Designing an antibody Fv against an archaeal rubredoxin-like protein

The target is a rubredoxin-like domain-containing protein from Archaea. Its site combines a hydrophobic patch with several acidic side chains, spread over short helices, strands and loops.

Target sequence: MIECVICGWEGEEKDLIMVPTCPDCTTGHLKLFRMIFRKDGTLECPKCSWRGPKEDAVWEPECPKCGSPYLREKQVQK

Starting Fv: VH: QVQLVQSGAEVKKPGSSVKVSCKASGGSFRNYLFSWVRQAPGQGLEWMGGILAAYGTINYAQKFQGRVTITADESTSTAYMELSSLRSEDTAVYYCARGQGYRTTFVFWGQGTLVTVSS VL: DIQMTQSPSSLSASVGDRVTITCRASQSVLLYLNWYQQKPGKAPKLLIYASSELVSGVPSRFSGSGSGTDFTLTISSLQPEDFATYYCQQSRSTPATFGQGTKVEIK

The two are predicted to dock like this:
Amino acid sequence: MIECVICGWEGEEKDLIMVPTCPDCTTGHLKLFRMIFRKDGTLECPKCSWRGPKEDAVWEPECPKCGSPYLREKQVQK
Amino acid sequence: QVQLVQSGAEVKKPGSSVKVSCKASGGSFRNYLFSWVRQAPGQGLEWMGGILAAYGTINYAQKFQGRVTITADESTSTAYMELSSLRSEDTAVYYCARGQGYRTTFVFWGQGTLVTVSS
Amino acid sequence: DIQMTQSPSSLSASVGDRVTITCRASQSVLLYLNWYQQKPGKAPKLLIYASSELVSGVPSRFSGSGSGTDFTLTISSLQPEDFATYYCQQSRSTPATFGQGTKVEIK
């Protein structure tokens, strides 16, 4: 059981989404910006202008409801 | 395009040390985890450790703690792995690999460095 | 440490066959699961990351699925160039850990 600590969404690991984040901006900081998906299939960071193929980004799980990266595991109570 | 070029093959005697280099080009260096992964002949892949220069963070697999030293030189975009007290079972190909930023998803790999330990 | 267990250790298949390789983690790795292909004498090549994301240029016959502890790599129609060893690897936590590998041989 996974909980989003921002909006209270609850669900399972399979319900999480993996989203690209900027490798130059996200090291040691909270993710702040959604990446731009360019028509040629590459990504661009809107903050620092990092650009590269999608496999070069840092892919992180996010809440499917609000997009927050602030997730925690909860013990399942039957 | 990111490329990782490693130093050449080495033949070492038991009890000695080896230092392998990995020069990165085509991208930012300090915000990316550089890891060392070895593969003994006919065996699987084994992560040894990695360095994230931006925070001076170095992690070693417990198996290698005390024998491995991983360093980086940002000015040359080069990572190093030194393995001491070599034994015959340390004969392997040693790969450097670069992560997705700080993550251990290894998108780029060096060509590998064969280290042979024999008496 | 998170232990990764692949199944099977090896398999033989014919060109055109559907091949399925499974990977189990000793504890949840969420979606932080990668698949690599390695041919003899070469470095591993990343095929799939984030459980199901295909690296650019990897043929669409490769697919990945799963979350938590159970993951699958599928080759929908095996080709002669797919003869290789395949590894899963978790990237959730340090130390990074690999499965033991699955050798795929062409029958």

All structures and outcomes here are computed predictions, with no experimental check. H: and L: mark the binder's heavy and light chains, while target residues have no prefix. Numbering runs sequentially along each chain.

The first candidate changes L:Tyr32 to Ala in CDR-L1, where the tyrosine lies against Met18 and Pro61 and hydrogen-bonds to Glu60. It ranks worse than the starting design, which remains the running best. The model cannot place this variant reliably, perhaps because a methyl group covers too little of the hydrophobic patch.

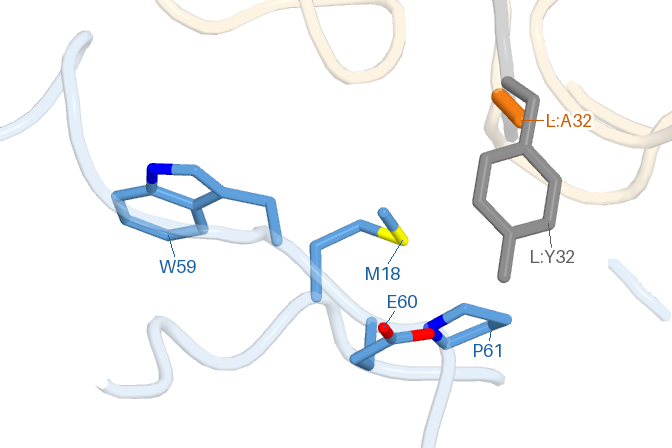
L:Tyr32 to Ala, with the old side chain gray, the new one orange, and target residues Met18, Trp59, Glu60 and Pro61 blue. These views use one predicted model apiece and draw its polar contacts as dashes; the text counts only contacts that most of the models share.

Next is H:Gly101 to Asp in CDR-H3, at a glycine that only grazes Pro23 and Val58. The candidate scores far below the running best and is dropped. No dependable binding geometry emerges. The loop may need glycine's small size or flexibility, or the new carboxylate may be repelled by nearby Glu60.

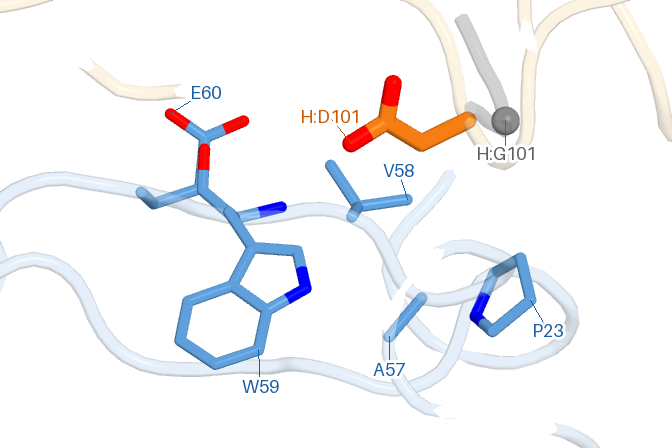
H:Gly101 to Asp, overlaid on the earlier design's pose near Pro23, Val58 and Glu60.

The framework change L:Tyr49 to Phe alters a residue that rests on Glu55 and Trp59 and hydrogen-bonds to the Glu55 backbone. It is predicted to stabilize the complex and joins the running best. Phenylalanine gives up the hydrogen bond but touches Lys54 as well as Glu55 and Trp59. Possibly the hydroxyl's bond does not repay the cost of taking it out of water.

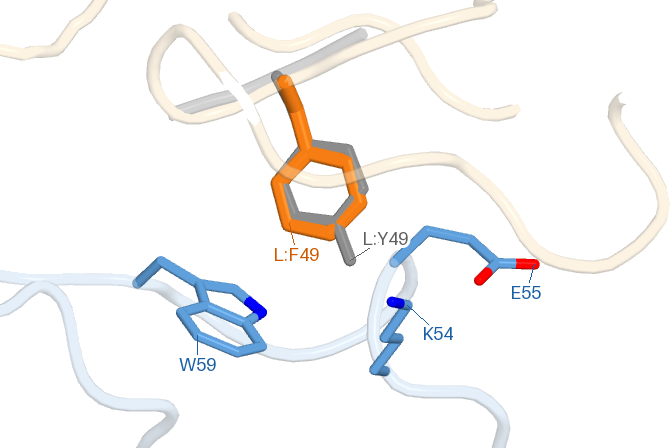
L:Tyr49 to Phe beside Lys54, Glu55 and Trp59.

In CDR-H3, H:Val107 to Ala trims a side chain that leans on Glu55. The change is predicted to be neutral, so valine stays. Alanine still reaches Glu55, suggesting that the extra methyl groups add little.

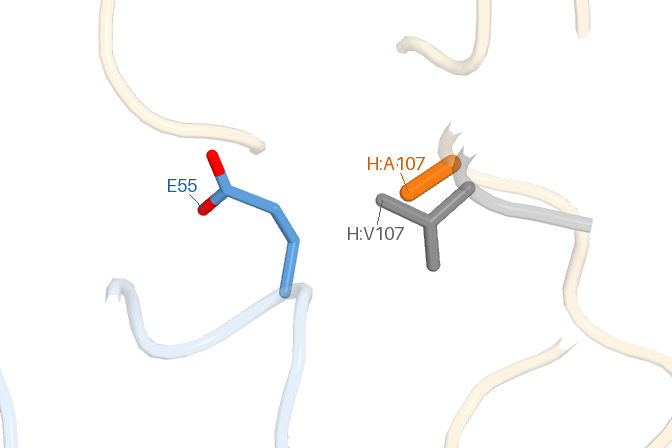
H:Val107 to Ala beside Glu55.

H:Ala54 to Pro affects a CDR-H2 residue with no persistent target contact. The candidate ranks about level with the running best and is set aside. Proline makes no lasting contact either, and the loop appears to tolerate its rigidity.

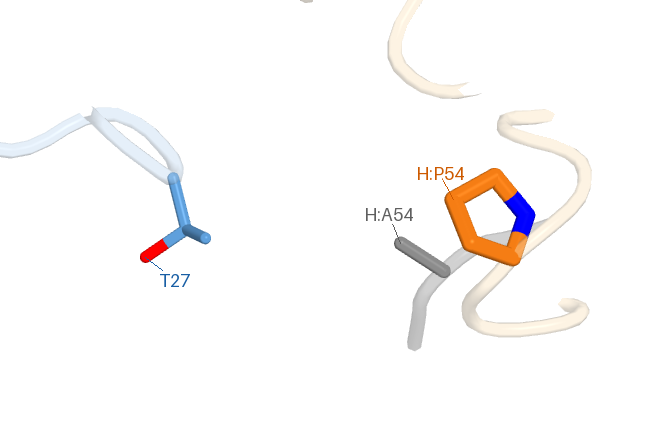
H:Ala54 to Pro, shown with Thr27.

Next door, H:Tyr55 to Glu replaces a ring that sits on Thr27 and donates a hydrogen bond to its backbone. By the model, this candidate is about as likely to bind, and tyrosine is retained. The glutamate is modelled with a hydrogen bond to the Gly28 backbone, plausibly trading one modest interaction for another.

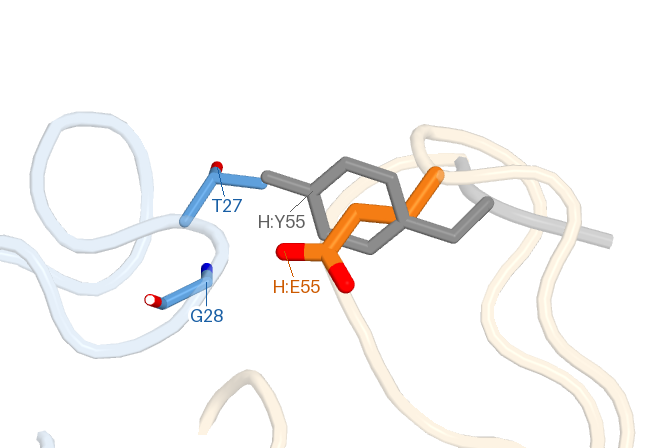
H:Tyr55 to Glu near Thr27 and Gly28.

H:Tyr55 to Asp puts a shorter acid in place of the same ring on Thr27. It scores about the same as the running best and is not kept. Aspartate has no regular partner on the target, which suggests that this position contributes little.

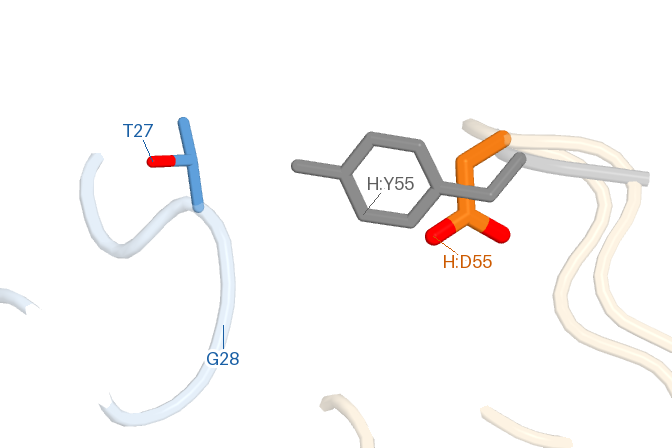
H:Tyr55 to Asp near Thr27 and Gly28.

In CDR-H1, H:Tyr32 to Arg replaces a residue that touches Pro23 and hydrogen-bonds to Trp50. The candidate ranks better and becomes the running best, with L:Phe49 carried along. Arginine loses the Trp50 bond but stays against Pro23, hydrogen-bonds to its backbone and forms a salt bridge with Asp24. A long cationic side chain probably suits this loop because it supplies both packing and a complementary charge.

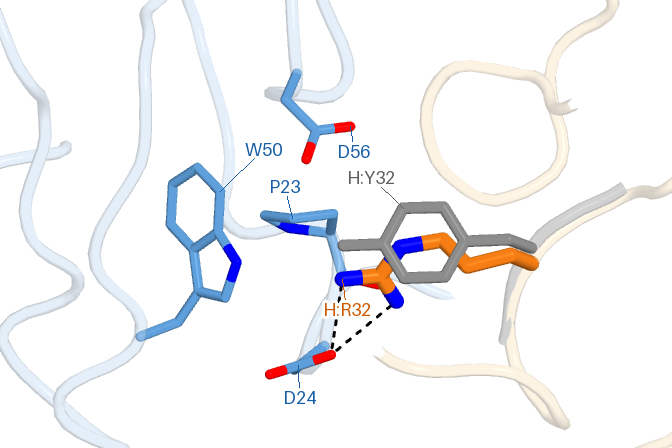
H:Tyr32 to Arg among Pro23, Asp24, Trp50 and Asp56.

Also in CDR-H1, H:Ser28 to Arg changes a hydrogen-bond partner of Asp24. The predicted effect is neutral, and serine remains. The arginine lies against Asp24 and forms a salt bridge, but H:Asn31 loses its own hydrogen bond to that residue. With H:Arg32 already pairing with Asp24, further positive charge may have little to offer.

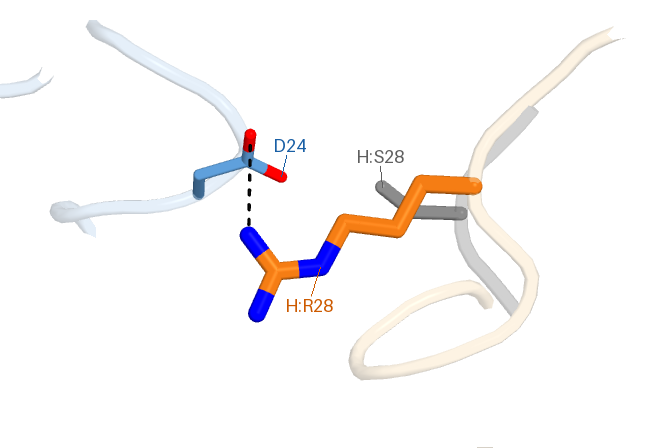
H:Ser28 to Arg beside Asp24.

L:Tyr32 to Leu revisits the CDR-L1 tyrosine, which now contacts Met18, Glu60 and Pro61 and still hydrogen-bonds to Glu60. This change is predicted to be beneficial and enters the running best. Leucine keeps only the Pro61 contact, while neighboring L:Leu30 settles onto Leu16 and Pro61. Given the alanine result, the position seems to need some hydrophobic bulk, with leucine leaving the loop more room to pack than tyrosine does.

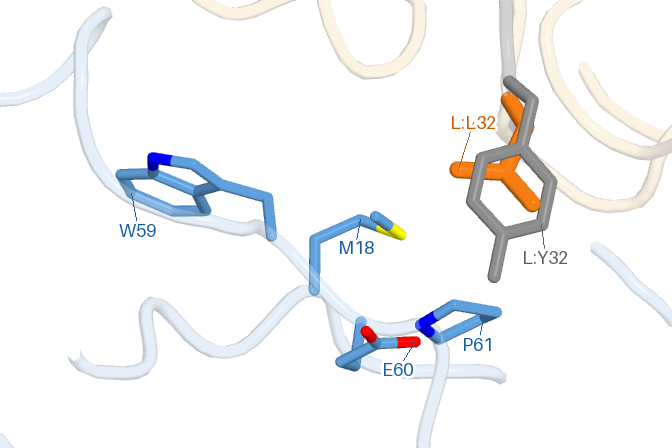
L:Tyr32 to Leu with Met18, Trp59, Glu60 and Pro61.

L:Leu30 to Phe then enlarges that neighbor on Leu16 and Pro61. The candidate is less likely to bind, by the model, so leucine stays. Phenylalanine touches Glu13 and Pro61, but L:Leu31 leaves Leu16, and L:Ser67 loses both its Glu13 contact and its hydrogen bond to the Lys14 backbone. The ring probably wedges this part of the light chain away from the target.

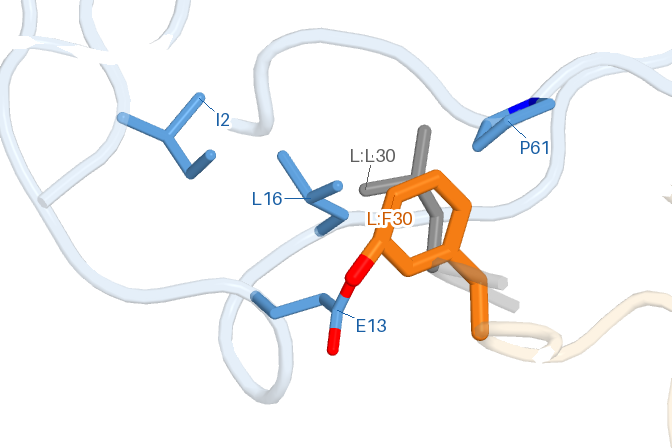
L:Leu30 to Phe among Ile2, Glu13, Leu16 and Pro61.

At the end of CDR-H3, H:Phe108 to His swaps a ring that rests on Asp56. It ranks about the same and is not adopted. Histidine only brushes Asp56, and the salt bridge from H:Arg98 to Asp56 disappears. The contacts do not explain why these losses are tolerated.

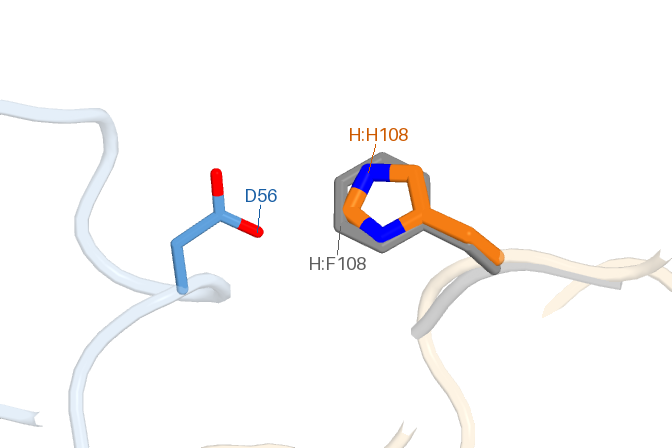
H:Phe108 to His beside Asp56.

H:Tyr55 to Phe removes the hydroxyl from the CDR-H2 tyrosine, which at this stage simply lies against Thr27. The candidate scores on a par with the running best, which is unchanged. Phenylalanine touches Thr27 and Gly28, and as with the two acids, the position looks permissive.

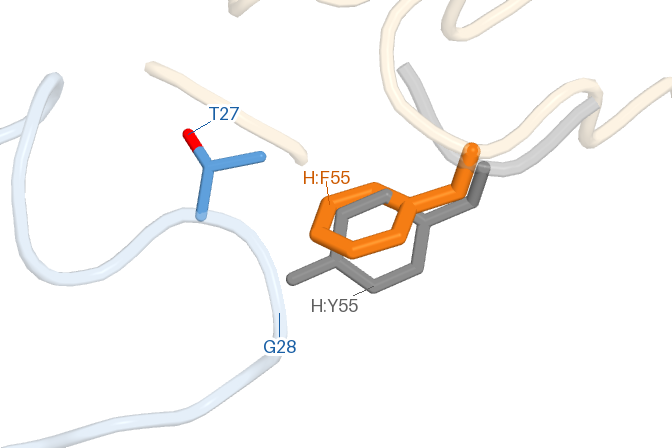
H:Tyr55 to Phe near Thr27 and Gly28.

L:Phe49 to Met puts a flexible chain where the ring meets Lys54, Glu55 and Trp59. It is predicted neither to stabilize nor to destabilize the complex, so phenylalanine is kept. Methionine reaches the same residues, implying that nonpolar packing matters more here than aromaticity.

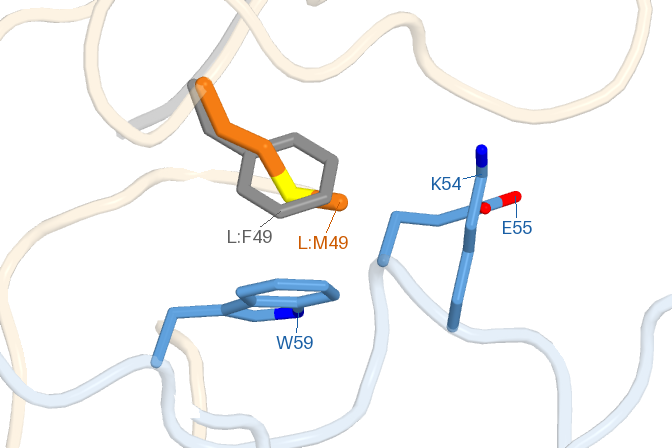
L:Phe49 to Met beside Lys54, Glu55 and Trp59.

In CDR-L2, L:Glu53 to His replaces a residue that forms a salt bridge with Lys54 and touches Trp59. The change is predicted to be neutral and is left out. Histidine contacts Met18 and Trp59, and H:Tyr102 gains a contact with Thr27. The added packing may offset the lost charge pair.

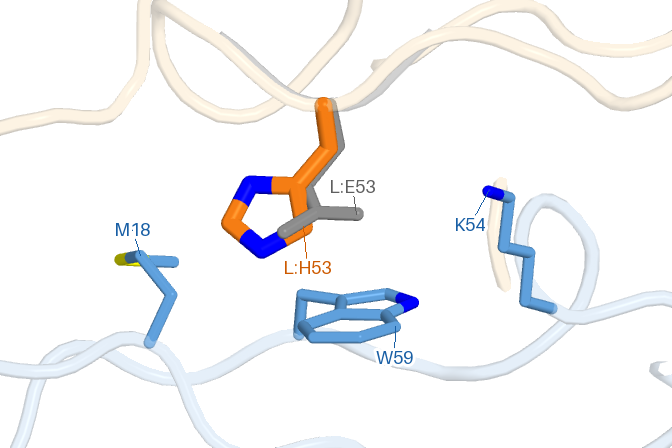
L:Glu53 to His with Met18, Lys54 and Trp59.

L:Ser28 to Gln lengthens a CDR-L1 side chain that hydrogen-bonds to Glu13. This candidate scores below the running best and is discarded. Glutamine lies against Glu73 instead, and L:Ser67 loses its hydrogen bond to the Lys14 backbone. Serine's short reach likely helps hold this edge of the interface in place.

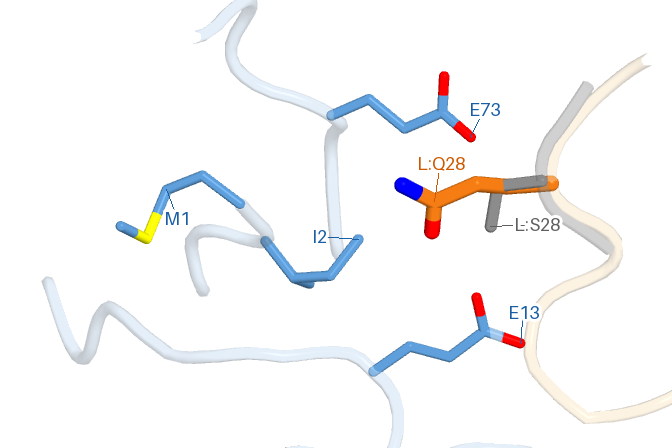
L:Ser28 to Gln with Met1, Ile2, Glu13 and Glu73.

The best design overall combines L:Tyr49 to Phe, H:Tyr32 to Arg and L:Tyr32 to Leu. It ranks far better than the start, and its interface is predicted with confidence.

Final Fv: VH: QVQLVQSGAEVKKPGSSVKVSCKASGGSFRNRLFSWVRQAPGQGLEWMGGILAAYGTINYAQKFQGRVTITADESTSTAYMELSSLRSEDTAVYYCARGQGYRTTFVFWGQGTLVTVSS VL: DIQMTQSPSSLSASVGDRVTITCRASQSVLLLLNWYQQKPGKAPKLLIFASSELVSGVPSRFSGSGSGTDFTLTISSLQPEDFATYYCQQSRSTPATFGQGTKVEIK

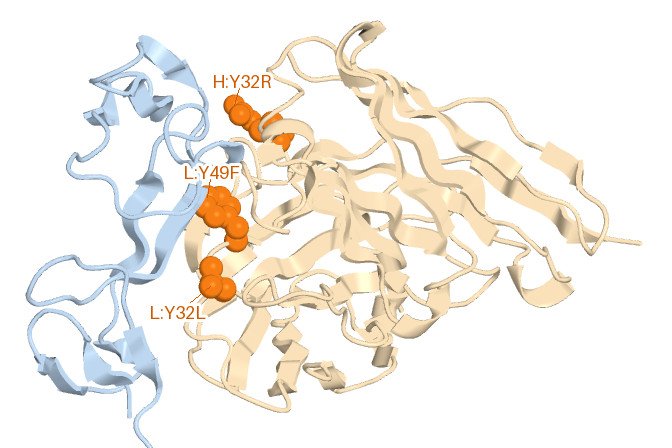
The final complex, with the target pale blue, the binder pale orange and the side chains that differ from the start as orange spheres.

For this target, the predictions favor well-fitted nonpolar side chains on the hydrophobic patch: L:Leu30, L:Leu31 and L:Leu32 across Leu16, Met18 and Pro61, and Phe or Met at L:49 against Trp59. Around the patch they favor positive charge facing the acids, most clearly H:Arg32 at Asp24. The modelled interface also pairs H:Arg98 with Asp56, H:Arg103 with Glu60 and L:Arg92 with Glu73, though no candidate changes those arginines.

The predictions also favor keeping glycine at H:101 and a short hydrogen-bonding serine at L:28, while H:28, H:54, H:55, H:107, H:108 and L:53 accept the changes tried without gain. They argue against shrinking L:32 to alanine, enlarging L:30 to phenylalanine, lengthening L:28 to glutamine and, most strongly, placing aspartate at H:101.